Researcher: The target is a NIPSNAP family protein from Oscillospiraceae, possibly a single domain of it: MYELRIYHINPGKLDLVVQRFEQHTFHIFERLGIQVVDFWVDCSGDDTLYYIVKWADKAEMDEKWGLFVDDAEWKAAYADSEKDGETVHTIENHLMERLAGAPQNWA

The starting binder is an antibody Fv: VH: EVKLVESGGGLVKPGGSLKLSCAASGFDILMTEISWVRQTPEKRLEWVVSIDQLGLQRYLDSVKGRFTVSRDNARNILYLQMTSLRSEDTAMYFCARLPLNINPDDPDPSVWGAGTSVTVSS VL: DVLMTQTPLSLPVSLGDQASISCRSSQTLVYSNGNTYLDWFLQKPGQSPKLLIYKASNRDSGVPDRFSGSGSGTDFTLKISRVEAEDLGVYYCFQSGRTPYTFGGGTKLEIK

Structure prediction before any mutation:
């Protein structure tokens, strides 16, 4: 099971969100065992960040997101990045399965 | 079936406390932004608080420090703890998923409960 | 805070009339992603608000095509091409571009 996450970022806040990911979020995901396929930034200037998470099932997803939102390092990093205003406006999430018969193209 | 059911409303005196509950079914409250919205006796709608997929809580200034949103992810319940209640907090309180970013896998971009009534009176 | 101003406050109509409701925001509701965070709700007596239009112009599932939303930036309009009895109630515009999220004051659509 896969989850596509799309962060619609407030104007002027994209670099700050990217820095938060680089300095904290990548490490927190690793520590909590949240398996990310990859991360992308929108090329068109829409202030949008994309990433895909691989989950064993919905129970793992609910457990791990619960651990993430309560994580002390996350709370501190988020509060710091928000000190000059809100960084992320909204988040989309889409639950997905690989297309049946699709070749494995990602290592 | 996607559904939100509020409970815990009632009559309280000024300065009192009340805890509202919102039971969600058909979707996971951890995977979306969920809000409390109130409707005053004058029929004015007022957003009160939201909690999002990152755990971020945003409050209407007039309730900040008096109201606390929380959730029990295992039970899929959103809470609103209200303290230091004032007469102007009298309203119908709705639990709502607002149509911020519509998930194409969810046919219900906006979901509201029927509301629970809170009256703050001497 | 984003102020949402609806006009008129009351809109008396005959069944079959065209109706038009205006909503003006004190700030632009368009984001860099191209989305316009302006929605329209209808609240019928004794009911919770129901979504009609999201992102300025998109009808929610099951909403009749006699409802249309238009506008951009700060000026928005909800039109009903032929008012039916089921359309009566209070209409609210709503912005979710910036916290605090804010509603318009409402427009009561009622029979003359």
């Amino acid at each position: 099971m896969y989850e596509l996450r799309i962060y619609h970022i407030n104007p002027g806040k994209l670099d700050l969100v990217v820095q938060r990911f680089e300095q904290h979020t990548f490490h927190i995901f690793e520590r909590l065992g949240i398996q990310v396929v990859d991360f992308w930034v929108d090329c068109s200037g829409d202030d949008t960040l994309y990433y895909i998470v691989k989950w064993a099932d919905k129970a793992e997803m609910d457990e791990k997101w619960g651990l993430f939102v309560d994580d002390a390092e996350w709370k501190a990093a988020y509060a710091d990045s928000e000190k000059d205003g809100e960084t992320v406006h909204t988040i989309e999430n889409h639950l997905m399965e690989r297309l049946a018969g699709a070749p494995q193209n990602w290592a | 079936e996607v559904k939100l059911v509020e409970s815990g409303g009632g009559l309280v005196k000024p300065g009192g406390s009340l805890k509202l509950s919102c039971a969600a079914s058909g979707f996971d409250i951890l995977m979306t932004e969920i809000s409390w919205v109130r409707q005053t006796p004058e029929k004015r709608l007022e957003w009160v608080v939201s909690i999002d997929q990152l755990g971020l809580q945003r409050y209407l200034d007039s309730v900040k420090g008096r109201f606390t949103v929380s959730r029990d992810n295992a039970r899929n319940i959103l809470y609103l703890q209200m303290t230091s209640l004032r007469s102007e907090d009298t309203a119908m309180y709705f639990c709502a998923r607002l149509p911020l970013n519509i998930n194409p896998d969810d046919p219900d971009p906006s979901v509201w409960g029927a509301g629970t009534s809170v009256t703050v009176s001497s | 805070d984003v102020l949402m101003t609806q006009t008129p406050l009351s809109l008396p109509v005959s069944l079959g009339d065209q109706a038009s409701i205006s909503c003006r925001s004190s700030q632009t509701l368009v984001y860099s992603n191209g989305n316009t965070y302006l929605d329209w709700f209808l609240q019928k007596p004794g009911q919770s608000p129901k979504l009609l239009i999201y992102k300025a112009s998109n009808r929610d599932s099951g909403v009749p095509d006699r409802f249309s939303g238009s506008g951009s930036g700060t000026d928005f309009t909800l039109k009903i091409s032929r008012v039916e009895a089921e359309d009566l109630g209070v209409y609210y515009c709503f912005q979710s571009g910036r916290t605090p999220y804010t509603f318009g004051g409402g427009t009561k659509l009622e029979i003359k």

How does it sit?

Modeller: The structures and binding effects here are all computed estimates that experiments would have to confirm. Numbering runs sequentially along each chain, and binder residues are labelled heavy or light. Both chains meet the target strand running from H89 to H94. The heavy chain also lies against helices bearing D62, W65, W74 and Y78, while the light chain reaches H8, N10, P11 and D47.

Researcher: The first round is heavy L54F, in CDR-H2. The leucine nestles among target Y7, W74, Y78 and I91, with its backbone hydrogen-bonded to W74. Does the variant lose affinity?

Modeller: Yes, a large loss is predicted, and no reliable binding pose emerges. The surroundings are hydrophobic, but a rigid phenyl ring probably cannot fit where the branched leucine does.

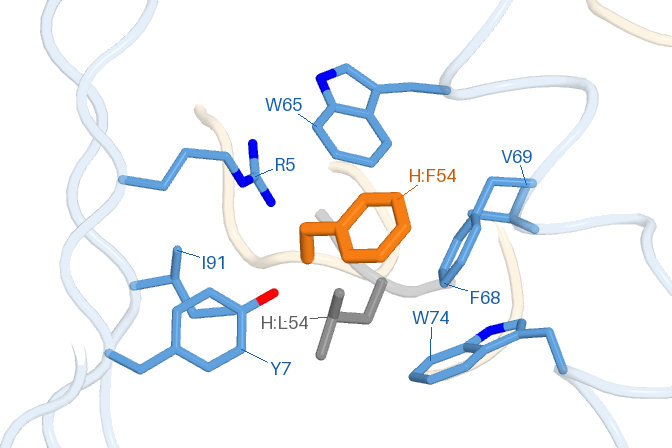
Heavy L54F near target Y7, W74 and I91, with the old side chain gray, the new one orange and target residues blue. In every panel, a dashed line is a polar contact in that particular model; a bond that most other predictions lack is treated as absent in the text.

Researcher: Light S32, in CDR-L1, hydrogen-bonds to target D47. If light S32R were adopted, would it be worth keeping?

Modeller: Not especially; predicted binding barely changes, so serine stays. Arginine forms a salt bridge with D47 and a hydrogen bond to the target's G45 backbone. The cost of desolvating and immobilising a long side chain may cancel that benefit.

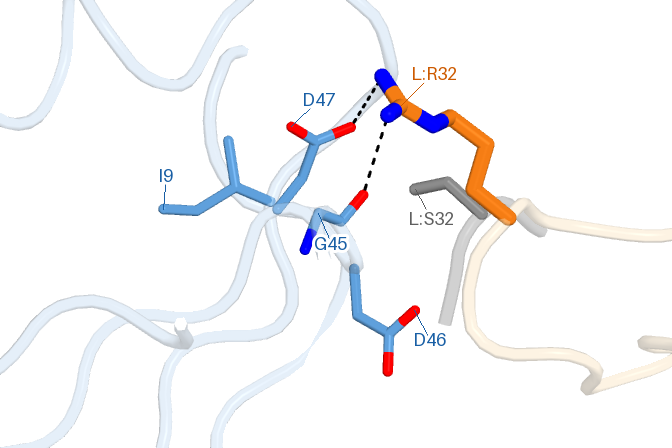
Light S32R beside target G45, D46 and D47.

Researcher: Heavy L100, in CDR-H3, rests on target T90. Characterise the effect of heavy L100Y.

Modeller: Unfavourable: modelled binding suffers. Tyrosine only grazes target H89 and T90. Heavy N101 loses its hydrogen bond to T90 and its contact with E92, and light G97 its backbone bond to H89. The larger ring seems to unsettle neighbouring contacts along the strand.

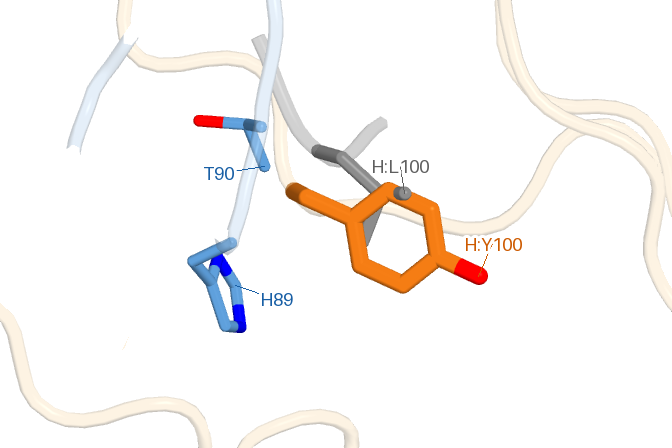
Heavy L100Y beside target H89 and T90.

Researcher: Next is light S32R+Y37K, both in CDR-L1. The serine bonds to target D47, and the tyrosine lies against H89. By your best estimate, does the pair strengthen, weaken or preserve binding?

Modeller: It weakens it greatly, by this estimate. Arginine pairs with target D46 and D47 and bonds to the I9 backbone, while lysine hydrogen-bonds to H89. Heavy I102 gains contact with target H8, T90 and E92, but heavy N101 leaves T90 and heavy L30 leaves V69. Since light S32R alone is neutral, suspicion falls on the lysine or the combination. A flexible, charged chain may be a poor substitute for a ring against histidine.

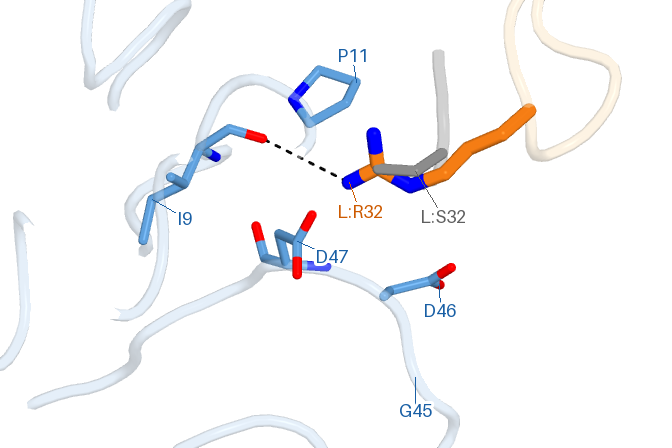
Light S32R, from the paired replacement, near target I9, D46 and D47.

Researcher: Might light Y37L, replacing that same ring on target H89, be expected to bind more poorly?

Modeller: Yes, poorer binding is expected. Leucine hardly reaches H89, and hydrogen bonds vanish from heavy N101 to target T90, heavy N103 to the N93 backbone, and light S32 to D47. Hydrophobicity alone appears insufficient here; the ring's reach and flat face probably matter.

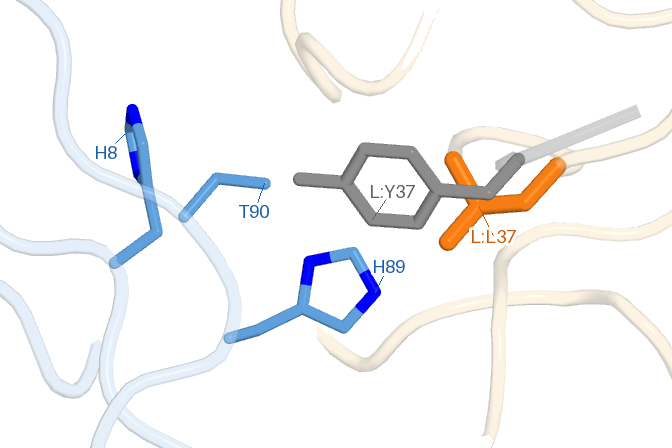
Light Y37L near target H8, H89 and T90.

Researcher: Heavy M31, in CDR-H1, touches target M61 and N93, and heavy P104, in CDR-H3, touches H94. Tell me whether heavy M31W+P104L binds better or worse than the best design so far.

Modeller: Far worse, in the prediction, with no dependable pose. Tryptophan may crowd the space between helix and strand, or removing proline may loosen the loop. This round cannot separate the two.

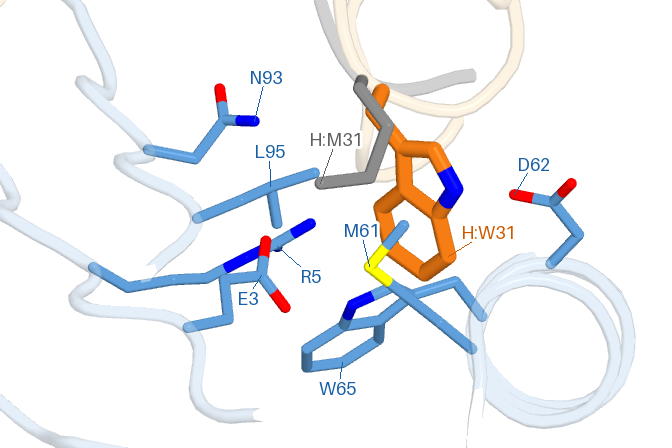
Heavy M31W, laid onto the earlier design's pose, near target M61, W65 and N93.

Researcher: Light Y31, in CDR-L1, hydrogen-bonds to target N10 and lies against P11 and H89. Does light Y31V lose affinity?

Modeller: Yes, predicted affinity falls sharply, and the complex has no convincing arrangement. Valine is probably too short to span the gap between the P11 loop and H89.

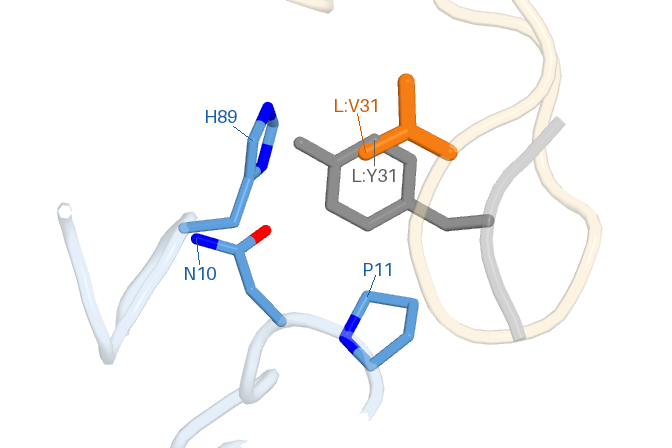
Light Y31V near target N10, P11 and H89.

Researcher: Back to heavy L54, among target Y7, W74, Y78 and I91. Would heavy L54W be worth keeping?

Modeller: No, computed binding declines steeply, again without a trustworthy pose. Both aromatic replacements fare badly, which suggests a pocket with little room beyond leucine.

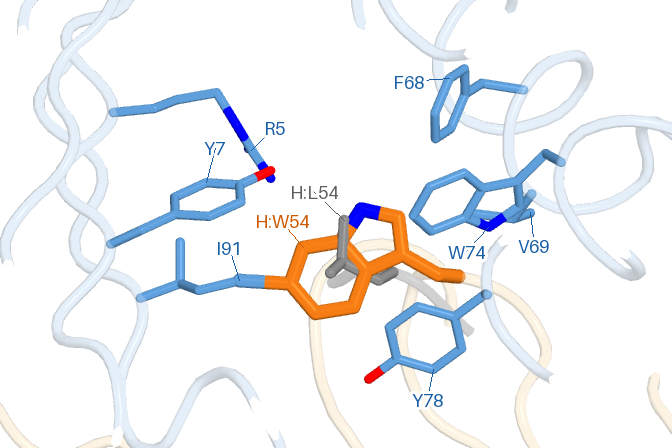
Heavy L54W among target Y7, W74, Y78 and I91.

Researcher: Heavy D28, in CDR-H1, forms a salt bridge with target K58 but sits near the like-charged D62. Light Y31 contacts N10, P11 and H89. Characterise heavy D28H + light Y31F.

Modeller: Favourable: predicted binding improves, and this becomes the best design so far. Histidine settles against target D62, and phenylalanine against N10 and H89. The gain comes despite losing the salt bridge, the tyrosine's hydrogen bond, heavy N101's hold on T90 and E92, and heavy N103's bond to N93. Relieving charge repulsion may help, as may keeping a ring without a hydroxyl to desolvate, but neither replacement can be credited alone.

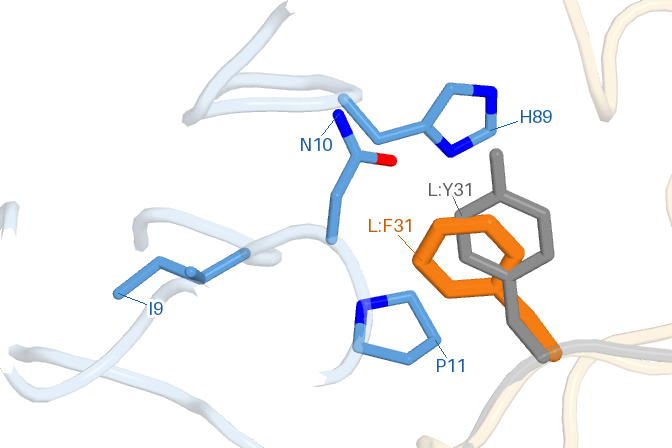
Light Y31F near target I9, N10, P11 and H89.

Researcher: On that design, heavy H28 touches target D62, and heavy L56, in CDR-H2, touches Y78. What is your estimate for heavy H28R+L56W?

Modeller: It weakens binding severely, by this estimate, and leaves no credible pose. Arginine could suit D62 but might be repelled by target K58, and tryptophan may be too bulky beside Y78. Either could be responsible.

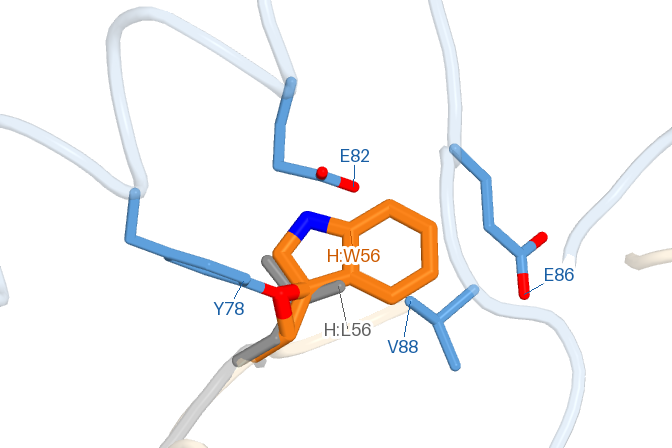
Heavy L56W near target Y78, E82, E86 and V88.

Researcher: Light F31 lies on target N10 and H89, and light S32 bonds to D47. Might light F31M+S32D bind more poorly?

Modeller: Yes, poorer binding is expected. Methionine finds no lasting contact, and aspartate touches target P11 instead of D47. Heavy L100 also comes off T90, and light N33 loses its hydrogen bond to H8. Losing the ring and placing an acid near target D46 and D47 are both plausible causes.

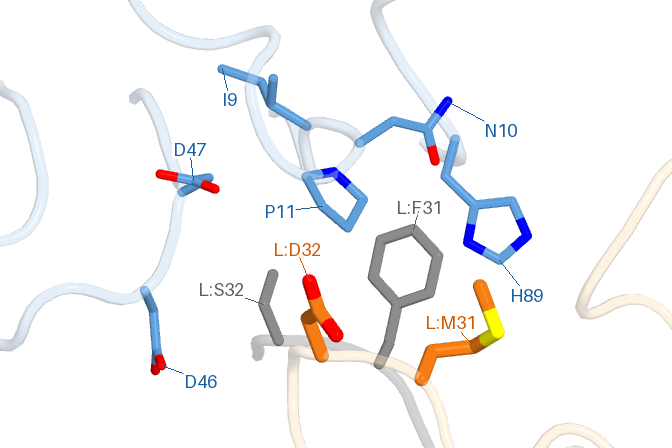
Light F31M+S32D near target N10, P11, D46, D47 and H89.

Researcher: Heavy I102, in CDR-H3, just brushes target E92. Tell me whether heavy I102V leaves binding better or worse.

Modeller: Neither; modelled binding looks about equal, and isoleucine stays. Valine makes no persistent contact, so trimming this marginal side chain apparently costs little.

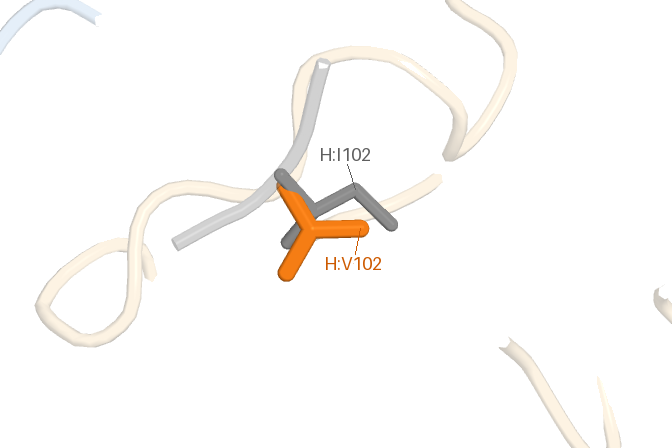
Heavy I102V, with no target residue close enough to be drawn.

Researcher: Light R98, in CDR-L3, only skims target H89. Does light R98Q lose affinity?

Modeller: No, it is predicted to gain affinity, and it joins the best design so far. Glutamine is just as loosely in touch with H89, so the contacts do not explain the gain.

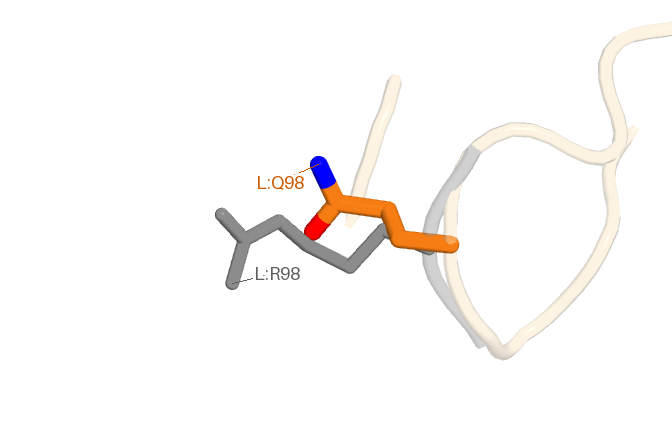
Light R98Q, with no target residue near enough to be shown.

Researcher: Heavy R58, in CDR-H2, now lies along target E86, forms a salt bridge with it and bonds to the V88 backbone. Would heavy R58F be worth adopting?

Modeller: No, predicted binding drops a long way. Phenylalanine holds no stable contact, and light T99 loses its own hydrogen bond to E86. This acidic loop seems to need a charged hydrogen-bond donor, which a phenyl ring cannot supply.

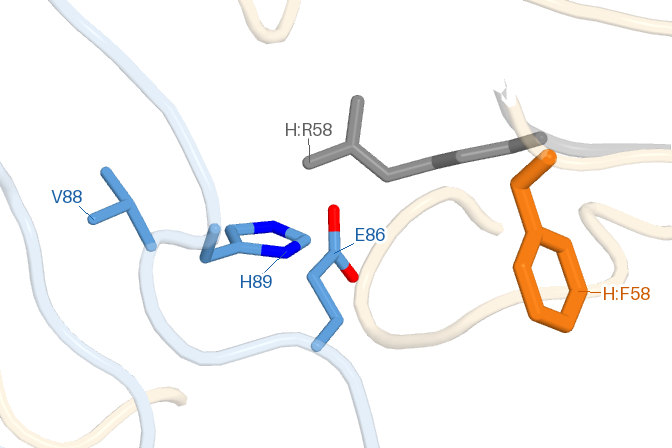
Heavy R58F near target E86, V88 and H89.

Researcher: Characterise heavy M31Q, replacing the methionine that touches target M61 and N93.

Modeller: Neutral: computed binding is essentially unaltered, so methionine remains. Glutamine keeps the M61 contact, though not the one with N93. A flexible side chain of similar size seems acceptable here, even a polar one.

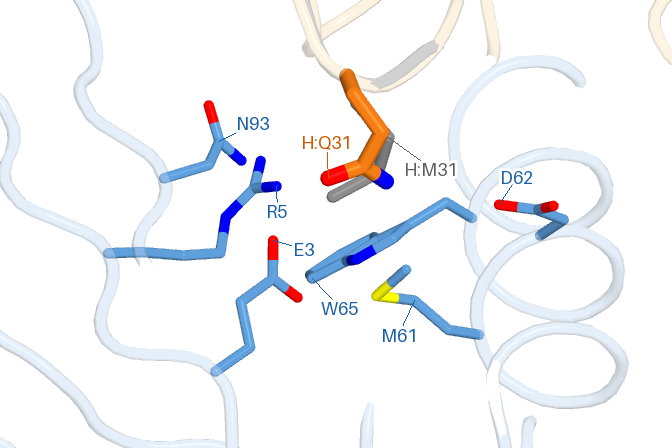
Heavy M31Q near target M61, W65 and N93.

Researcher: Heavy L56 currently rests against target Y78 and E82. Does heavy L56G strengthen, weaken or preserve binding?

Modeller: It strengthens it, by this estimate, and is carried forward. Glycine scarcely meets Y78, so added contact is not the explanation. It may ease crowding or let CDR-H2 turn more comfortably, which would fit the poor showing of the pair containing tryptophan here.

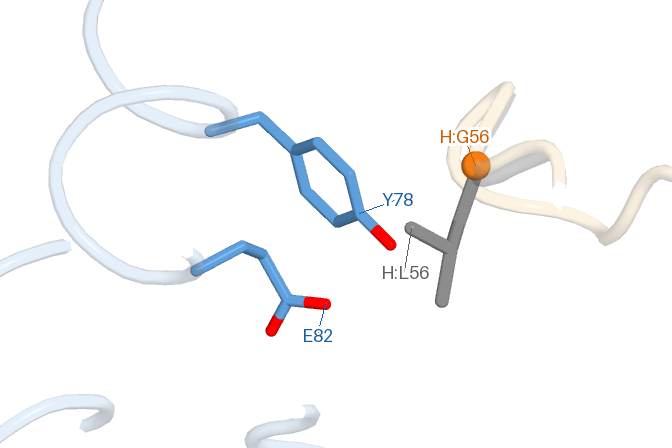
Heavy L56G beside target Y78 and E82.

Researcher: Which design comes out best overall?

Modeller: The one carrying heavy D28H+L56G and light Y31F+R98Q. It is predicted to bind far better than the start, with a confidently modelled interface.

Its sequence is: VH: EVKLVESGGGLVKPGGSLKLSCAASGFHILMTEISWVRQTPEKRLEWVVSIDQLGGQRYLDSVKGRFTVSRDNARNILYLQMTSLRSEDTAMYFCARLPLNINPDDPDPSVWGAGTSVTVSS VL: DVLMTQTPLSLPVSLGDQASISCRSSQTLVFSNGNTYLDWFLQKPGQSPKLLIYKASNRDSGVPDRFSGSGSGTDFTLKISRVEAEDLGVYYCFQSGQTPYTFGGGTKLEIK

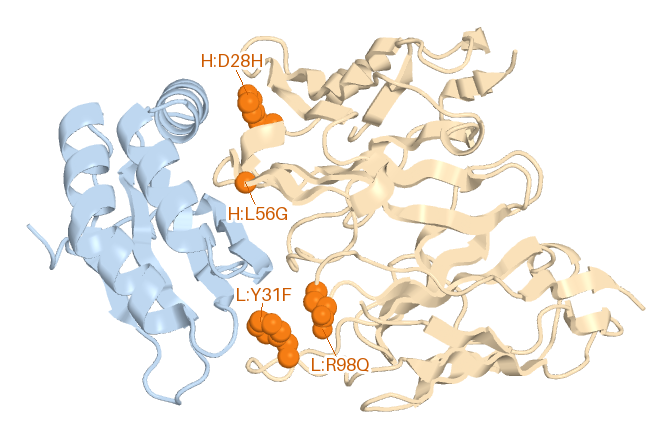
The whole final complex, with the target pale blue, the binder pale orange and side chains that differ from the start as orange spheres.

Researcher: So what does this target want from a binder?

Modeller: The predictions favour leucine at heavy 54, filling the pocket of target Y7, W74, Y78 and I91, and arginine at heavy 58, paired with E86. They favour aromatic rings at light 31 and 37 against target H89, with leucine at heavy 100 on T90. The final model also retains heavy L30 on target W65 and V69, and hydrogen bonds from heavy Q53 to I91, light N33 to H8, light T99 to E86, and the light S96 and G97 backbones to H89.

Around that core, they favour glycine at heavy 56, glutamine at light 98 and, alongside light F31, histidine at heavy 28. Heavy 31, heavy 102 and light 32 each tolerate a replacement without predicted gain. They argue against aromatic bulk at heavy 54 and 100, against removing the light-chain rings or the heavy 58 arginine and, less certainly, against an acid facing target D46 and D47.